Antibody Fv variants against an Actinomycetota acetone carboxylase

Target, acetone carboxylase (possibly a single domain): MSGDRGTDAVLCSAKGCRAPARWALVWNNPKLHTPDREKVWTACDEHREQLAHHLAVRSFLRRVDPLA

Starting Fv, with VH and VL each numbered sequentially: VH: QVQLQQSGPRLVRPSQTLSLTCAISGDSITSTVNLWSWIRQSPSRGLEWLGRTYRLSKFYNDYAVSVKSRITVNPDTSRNQFTLQLNSVTPEDTALYYCARLNVLSNPKAFDYWGQGTLVTVSS VL: QSALTQPASVSGSPGQSITISCTGTSSDIGGYGHVTWYQQHPDKAPKVLLYEVNKRPSGVSSRFSGSKSGNTASLTISGLQAEDQADYHCSSTLDGGRHVFGGGTKLTVL

Here is the predicted structure of the unmutated complex.
């Protein structure tokens, strides 16, 4: 239920954005992380493309998944 | 549907510049979610990624280390196309050249649309 | 930048299973995990067969499967059929958003 998540809402990771996240951008930076580590940025619809692009052009982005 | 149509000369002399064009239909060169690449194929080296152009705030380029001193990939927004220039070619640059797209939101992170291929021979 | 190593050729009979290896380094297969396999029939552009090591795009038969261990990825084709005769290419991403491919494997179905 949406009410159950009101206090635990996941917000967009973009700096200064307070919108609810709708996407998980799963990523890894091999210079900083072991291969089995999966980092997640969360993104609203407005920032999904920008954040995904930033990760992808550096080969960090593994996948873009919708949040439930 | 997205289609990539290639054009350019098939014979280039050593030391000259190889120039190829990839025209895009069904999509835009200015899309912020697509990366536009050149890839070549030869019997001795297989597939070889050469470089790309992509748009964010402006156009950016990334090039393979092996060719970075000789390659330029130029977008042309008015014609919805992008070009490959490879300077100072030698017979080792003889290959089948492809342009290809990669969409950053897609899962696969793989080249999903390819041009028809242009076989370029570098020979006297 | 590193090239990925594949056997130059593999052969099998209809109904058999075969495996094609793809070996890289910690800078590509071992690090980034973006292993993709392409199938290429003669005079055609490559097309995606598997992505993210073992995921199949829509329309790709479950006879094709993939795995990875350390710096080596594998493509397995079970129930080999005549139309599987093609070239197979592995690829990975590496630092700076660059891509690397294997040398390709020619599969012959006898």

All structures and outcomes below were predicted computationally, and none was checked by experiment.

Mutant 1. Predicted binding by the VH R55Y mutant surpassed that of the starting design. Both arginine and tyrosine at this CDR-H2 position only grazed target His53, so the contacts did not explain the gain. This mutant became the baseline.

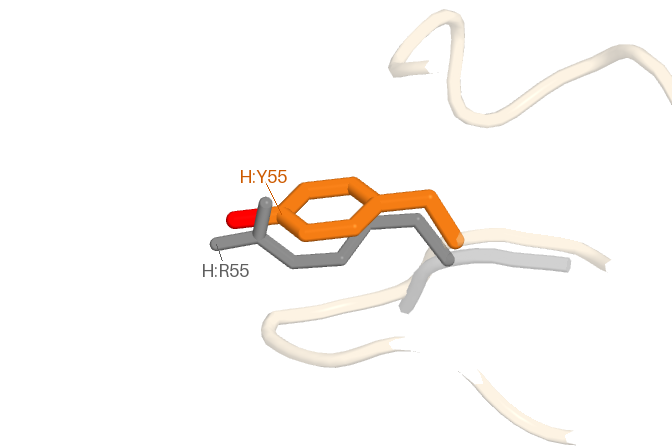
VH R55Y, with the old side chain gray and the new one orange; target residues, blue in other close-ups, were too distant to draw. These views use one predicted model apiece and draw its polar contacts as dashes; a bond that most other predictions lack is treated as absent in the text.

Mutant 2. In the presence of VH Y55N/L56V, predicted binding appeared greatly diminished. In the baseline CDR-H2, VH Tyr55 had brushed target His53 and VH Leu56 had packed against it. The mutant could not be placed reliably on the target, leaving no new contacts to examine. Shrinking two neighboring side chains may have removed support for the loop, but neither mutation could be blamed alone. The baseline was kept.

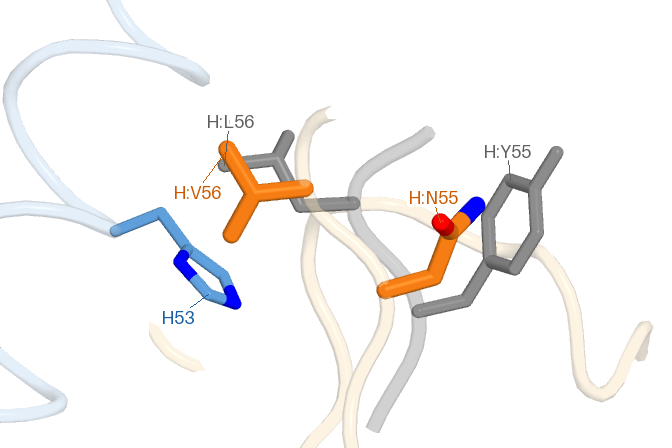
VH Y55N/L56V with target His53.

Mutant 3. The call for VL H34G/G97S was that predicted binding went down. VL His34 in CDR-L1 had rested against target Ser59 through Arg62 and hydrogen bonded to the backbone of target Ser59 and Leu61, whereas glycine held no lasting contact. In CDR-L3, VL Ser97 only skimmed target Val57 through Ser59, and the backbone hydrogen bonds from VL Gly97 and Leu94 to target Ser59 were lost. Either mutation could have contributed, and neither was retained.

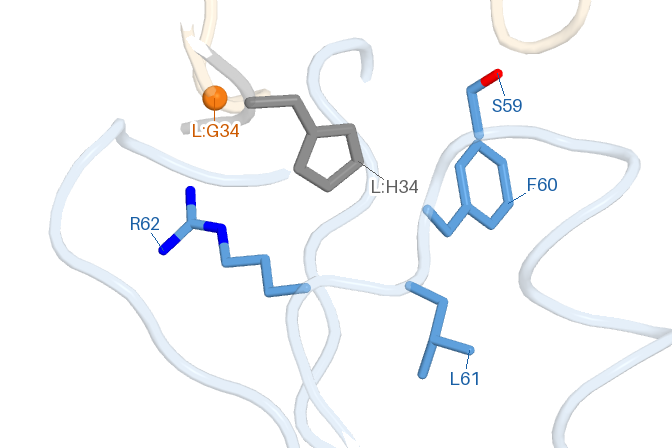
VL H34G with target Ser59, Phe60, Leu61 and Arg62.

Mutant 4. VL R98T, when placed in the baseline, shifted predicted binding unfavorably. VL Arg98 in CDR-L3 had made only glancing contact with target Ser59, and threonine made no persistent contact. The backbone hydrogen bond from VL Leu94 to target Ser59 also disappeared, suggesting that the arginine helped indirectly by shaping the loop. The mutation was dropped.

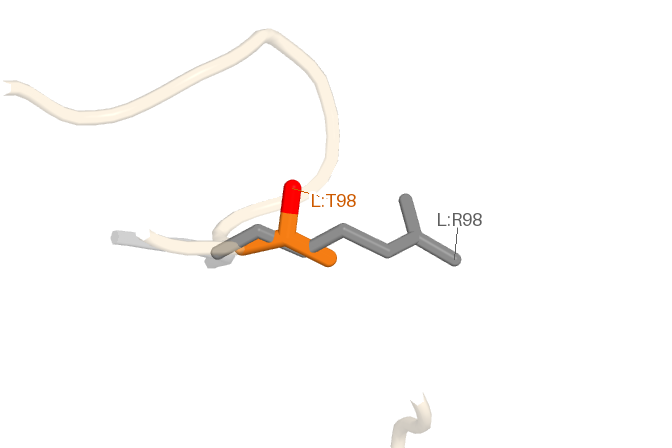
VL R98T, with no target residue near enough to draw.

Mutant 5. Modelled binding by the VH R52K/VL G97A mutant trailed far behind that of the baseline. VH Arg52 in CDR-H2 had hydrogen bonded to the backbone of target Val57, and the backbone of VL Gly97 to target Ser59. No dependable binding arrangement emerged for the mutant. Lysine keeps the charge but lacks arginine's reach, and alanine restricts backbone angles, so both bonds may have suffered. The two effects were not separable, and the baseline stood.

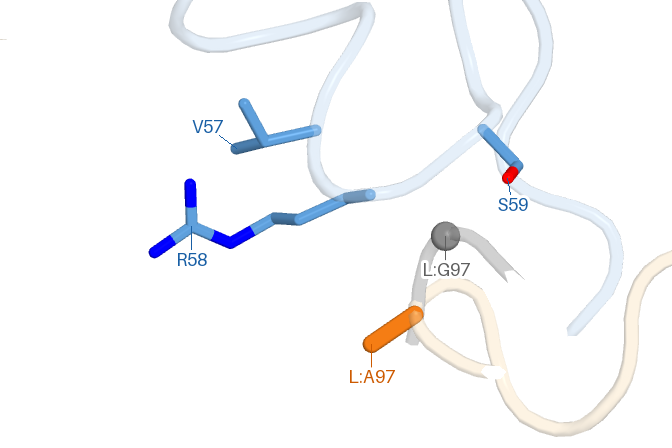
VL G97A with target Val57, Arg58 and Ser59.

Mutant 6. With VH L56Y present, predicted binding appeared enhanced. Tyrosine at this CDR-H2 position packed against His53 of the target helix, as leucine had. A flat ring with a polar tip may suit histidine better than a purely aliphatic side chain, although the unchanged contact did not establish a cause. The mutation joined VH R55Y in the baseline.

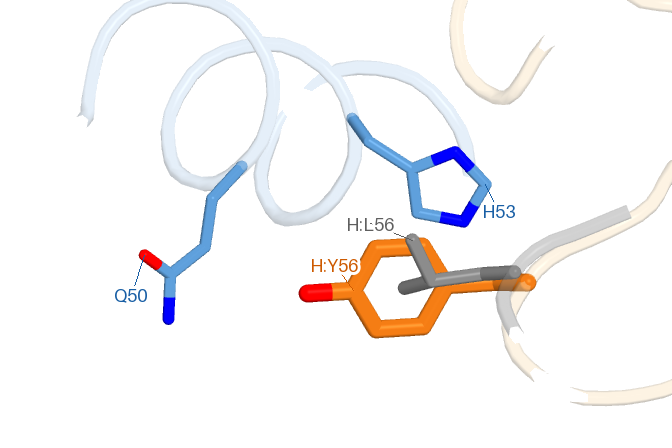
VH L56Y with target Gln50 and His53.

Mutant 7. For VL G97S alone, the call was that predicted binding fell sharply. Serine scarcely reached target Val57 and Ser59, and the glycine's backbone hydrogen bond to the latter was gone. So were the VL Leu94 bond to target Ser59 and the salt bridge from VL Asp95 to target Lys31. A like-charge pairing of VL Glu52 with target Glu38 was relieved, evidently without compensating. Glycine probably allowed a CDR-L3 conformation on which several contacts depended, and it stayed in the baseline.

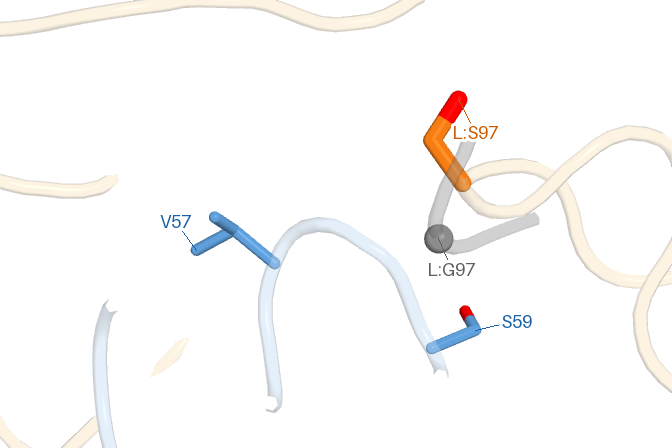
VL G97S with target Val57 and Ser59.

Mutant 8. Introduced into the baseline, VH N107I moved computed binding in an unfavorable direction. VH Asn107 in CDR-H3 had lain against target Arg63 and hydrogen bonded to target Asp65 and the backbone of target Val64. Isoleucine, whose side chain cannot form such bonds, found no stable contact. VH Pro108 gained packing along target Leu61 through Arg63, while VH Leu105 lost target Glu49 and VH Lys109 lost target Leu61. The loop seemed to have rearranged without replacing its polar contacts. The mutation was discarded.

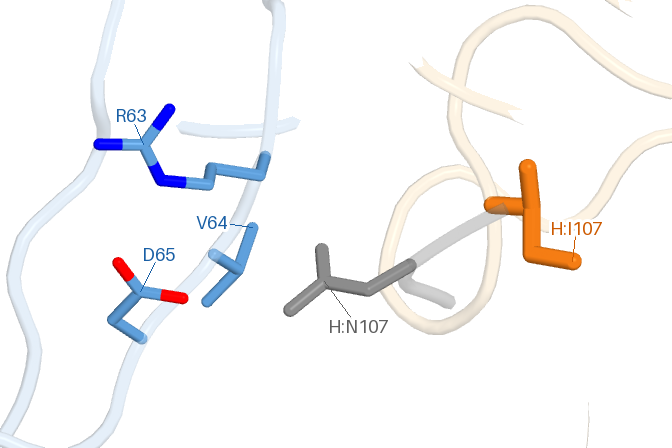
VH N107I with target Arg63, Val64 and Asp65.

Mutant 9. Binding by the VH K109Q/VL H34R mutant was predicted to surpass that of the baseline. In CDR-H3, the packing of VH Lys109 against target Leu61 gave way to a glutamine hydrogen bond with the backbone of target Arg62. VL His34 had packed against target Ser59, Phe60 and Arg62. Arginine kept the Phe60 contact and hydrogen bonded to the target backbone at Asn28, Ser59 and Phe60, plus the Asn28 side chain, despite lying near the like charge of target Arg62. VH Pro108 settled against target Leu61 through Arg63, while VH Asn107 lost target Arg63 and Val64, and VH Leu105 lost target Glu49. A similar rearrangement had accompanied the decline in mutant 8, so the new hydrogen bonds seemed the likelier source of the gain. Neither mutation was isolated, and both were carried forward.

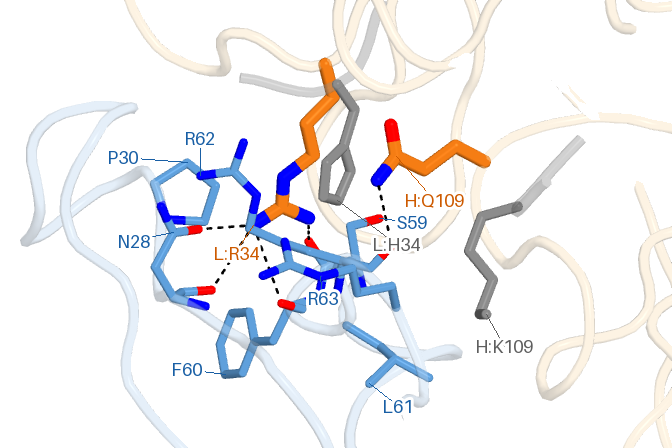
VH K109Q/VL H34R with target Asn28, Pro30 and Ser59 through Arg63.

Mutant 10. In the presence of VL Y32W, modelled binding appeared diminished. VL Tyr32 in CDR-L1 had sat against target Pro30. Tryptophan instead spread across target Val26, Asn28, Pro35, Asp36, Glu38 and Arg62, bonding to the last through its own backbone. VL Arg34 gained packing against target Arg62 but lost its hydrogen bonds to target Asn28 and Phe60. The larger ring apparently added surface at the expense of more useful polar contacts. Tyrosine was retained.

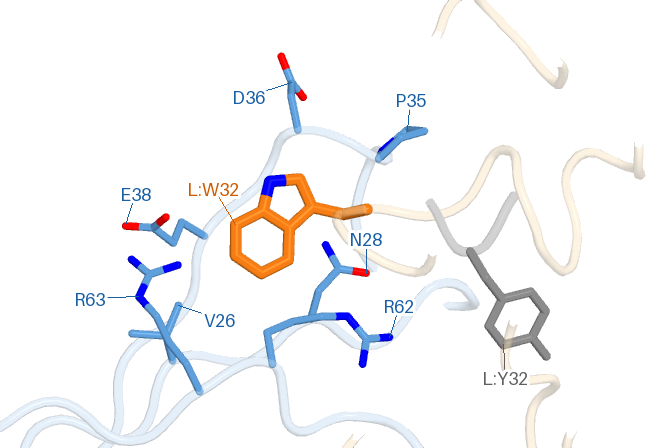
VL Y32W, with the old binder overlaid on the new pose, beside target Val26, Asn28, Pro35, Asp36, Glu38, Arg62 and Arg63.

Mutant 11. The call on VH R52V was that computed binding was down. The short, nonpolar valine lost arginine's hydrogen bond to the backbone of target Val57 and had no consistent contact. Farther away, VL Arg34 lost its bond to the target Asn28 side chain, and VL Glu52 its salt bridge with target Arg62. VH Arg52 may therefore have helped to seat the whole Fv. The baseline was unchanged.

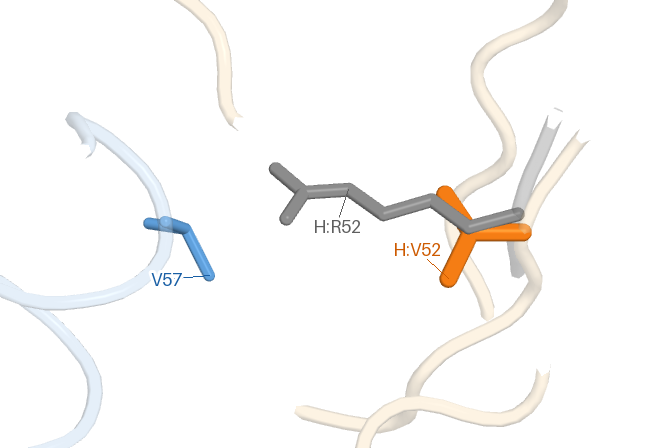
VH R52V with target Val57.

Mutant 12. VL R34E, once placed in the baseline, shifted predicted binding for the worse. Glutamate packed against target Arg62 and formed a salt bridge with it, but the arginine's hydrogen bonds vanished, as did the bond from VH Gln109 to the target backbone. VL Glu52 moved its packing from target Arg62 to Arg63, and VH Tyr56 picked up target Gln50. Backbone carbonyls need donors, which a carboxylate lacks, so hydrogen bonding seemed to matter more here than matching charge. Arginine was kept.

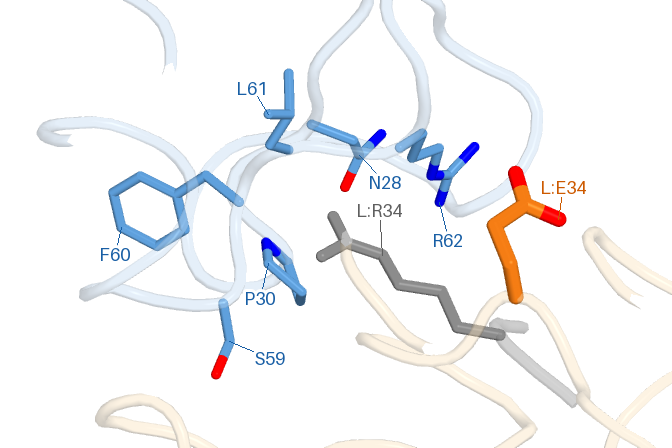
VL R34E with target Asn28, Pro30 and Ser59 through Arg62.

Mutant 13. Predicted binding by the VL E52Y mutant trailed that of the baseline. VL Glu52 in CDR-L2, although near target Glu38, had formed salt bridges with target Arg62 and Arg63. Tyrosine packed against both arginines and hydrogen bonded to the second, but offered no countercharge. VL Tyr32 also moved from target Pro30 to Arg62, and VL Arg34 lost bonds to the target Asn28 side chain and Phe60 backbone. An acid appeared to suit this basic strand better, and glutamate remained.

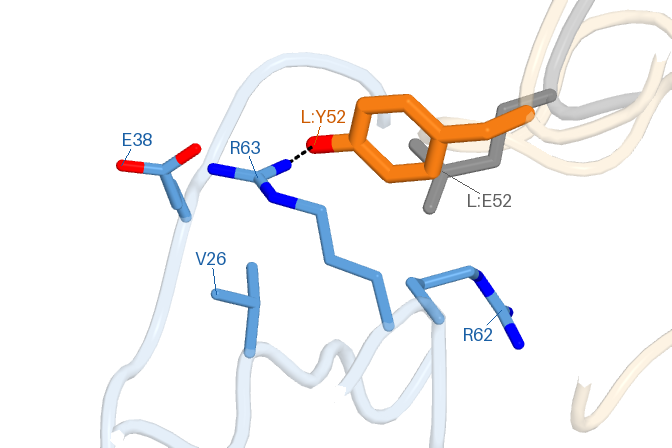
VL E52Y with target Val26, Glu38, Arg62 and Arg63.

Mutant 14. With VL G97T in place, computed binding appeared reduced. Threonine touched target Val57 and Ser59 only lightly, and the backbone bonds from VL positions 94 and 97 to target Ser59 were again lost. As with serine, the inference was that this part of CDR-L3 accommodated a side chain poorly. The mutation was not adopted.

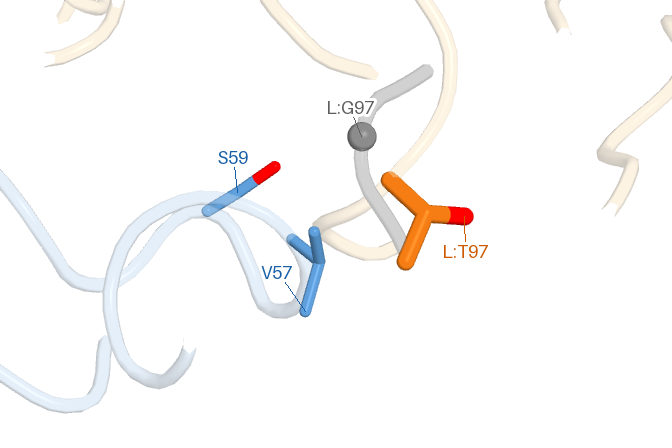
VL G97T with target Val57 and Ser59.

Mutant 15. The call for VH Y56N was that predicted binding stayed about flat. Tyrosine had packed against target His53 and His54, while asparagine kept only the first. An aromatic ring thus seemed unnecessary in this baseline, and polarity, which both residues have and leucine lacks, may have mattered more. The baseline kept tyrosine.

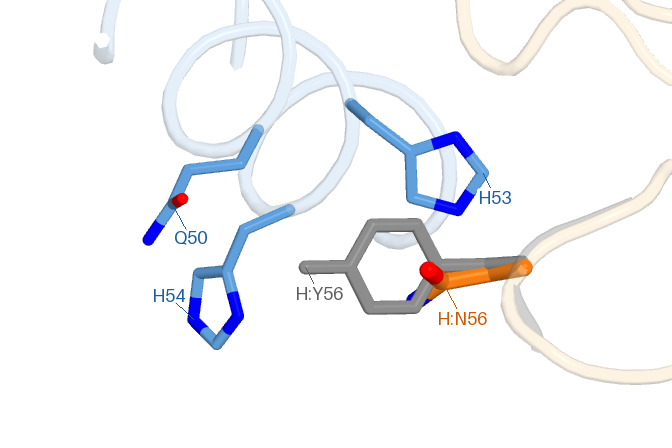
VH Y56N with target Gln50, His53 and His54.

The best design overall was mutant 9, carrying VH R55Y/L56Y/K109Q and VL H34R. It was predicted to bind far better than the start, with a confidently modelled interface.

Final Fv: VH: QVQLQQSGPRLVRPSQTLSLTCAISGDSITSTVNLWSWIRQSPSRGLEWLGRTYYYSKFYNDYAVSVKSRITVNPDTSRNQFTLQLNSVTPEDTALYYCARLNVLSNPQAFDYWGQGTLVTVSS VL: QSALTQPASVSGSPGQSITISCTGTSSDIGGYGRVTWYQQHPDKAPKVLLYEVNKRPSGVSSRFSGSKSGNTASLTISGLQAEDQADYHCSSTLDGGRHVFGGGTKLTVL

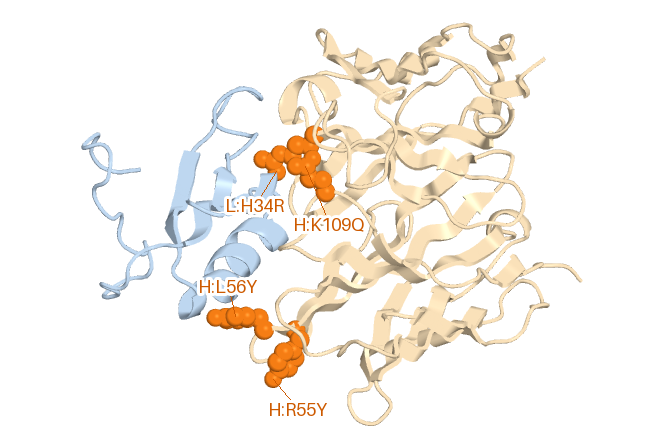
The final complex, with the target pale blue, the binder pale orange and side chains that differ from the start as orange spheres.

The predictions favored a binder that hydrogen bonded to the target from Val57 to Arg62, largely through target backbone atoms. That called for long donor side chains: arginine at VH 52, and arginine at VL 34 together with glutamine at VH 109. They also favored VL Gly97 and Arg98, which appeared to hold the CDR-L3 backbone against target Ser59, an acid at VL 52 facing target Arg62 and Arg63, and VL Tyr32 against target Pro30. Near target His53, tyrosine was preferred to arginine at VH 55, and tyrosine or asparagine served at VH 56. The predictions disfavored adding a side chain at VL 97, replacing hydrogen-bonding residues with aliphatic ones, shrinking VH 55 and 56 together, and gaining bulk or a salt bridge in CDR-L1 at the cost of the VL Arg34 hydrogen bonds.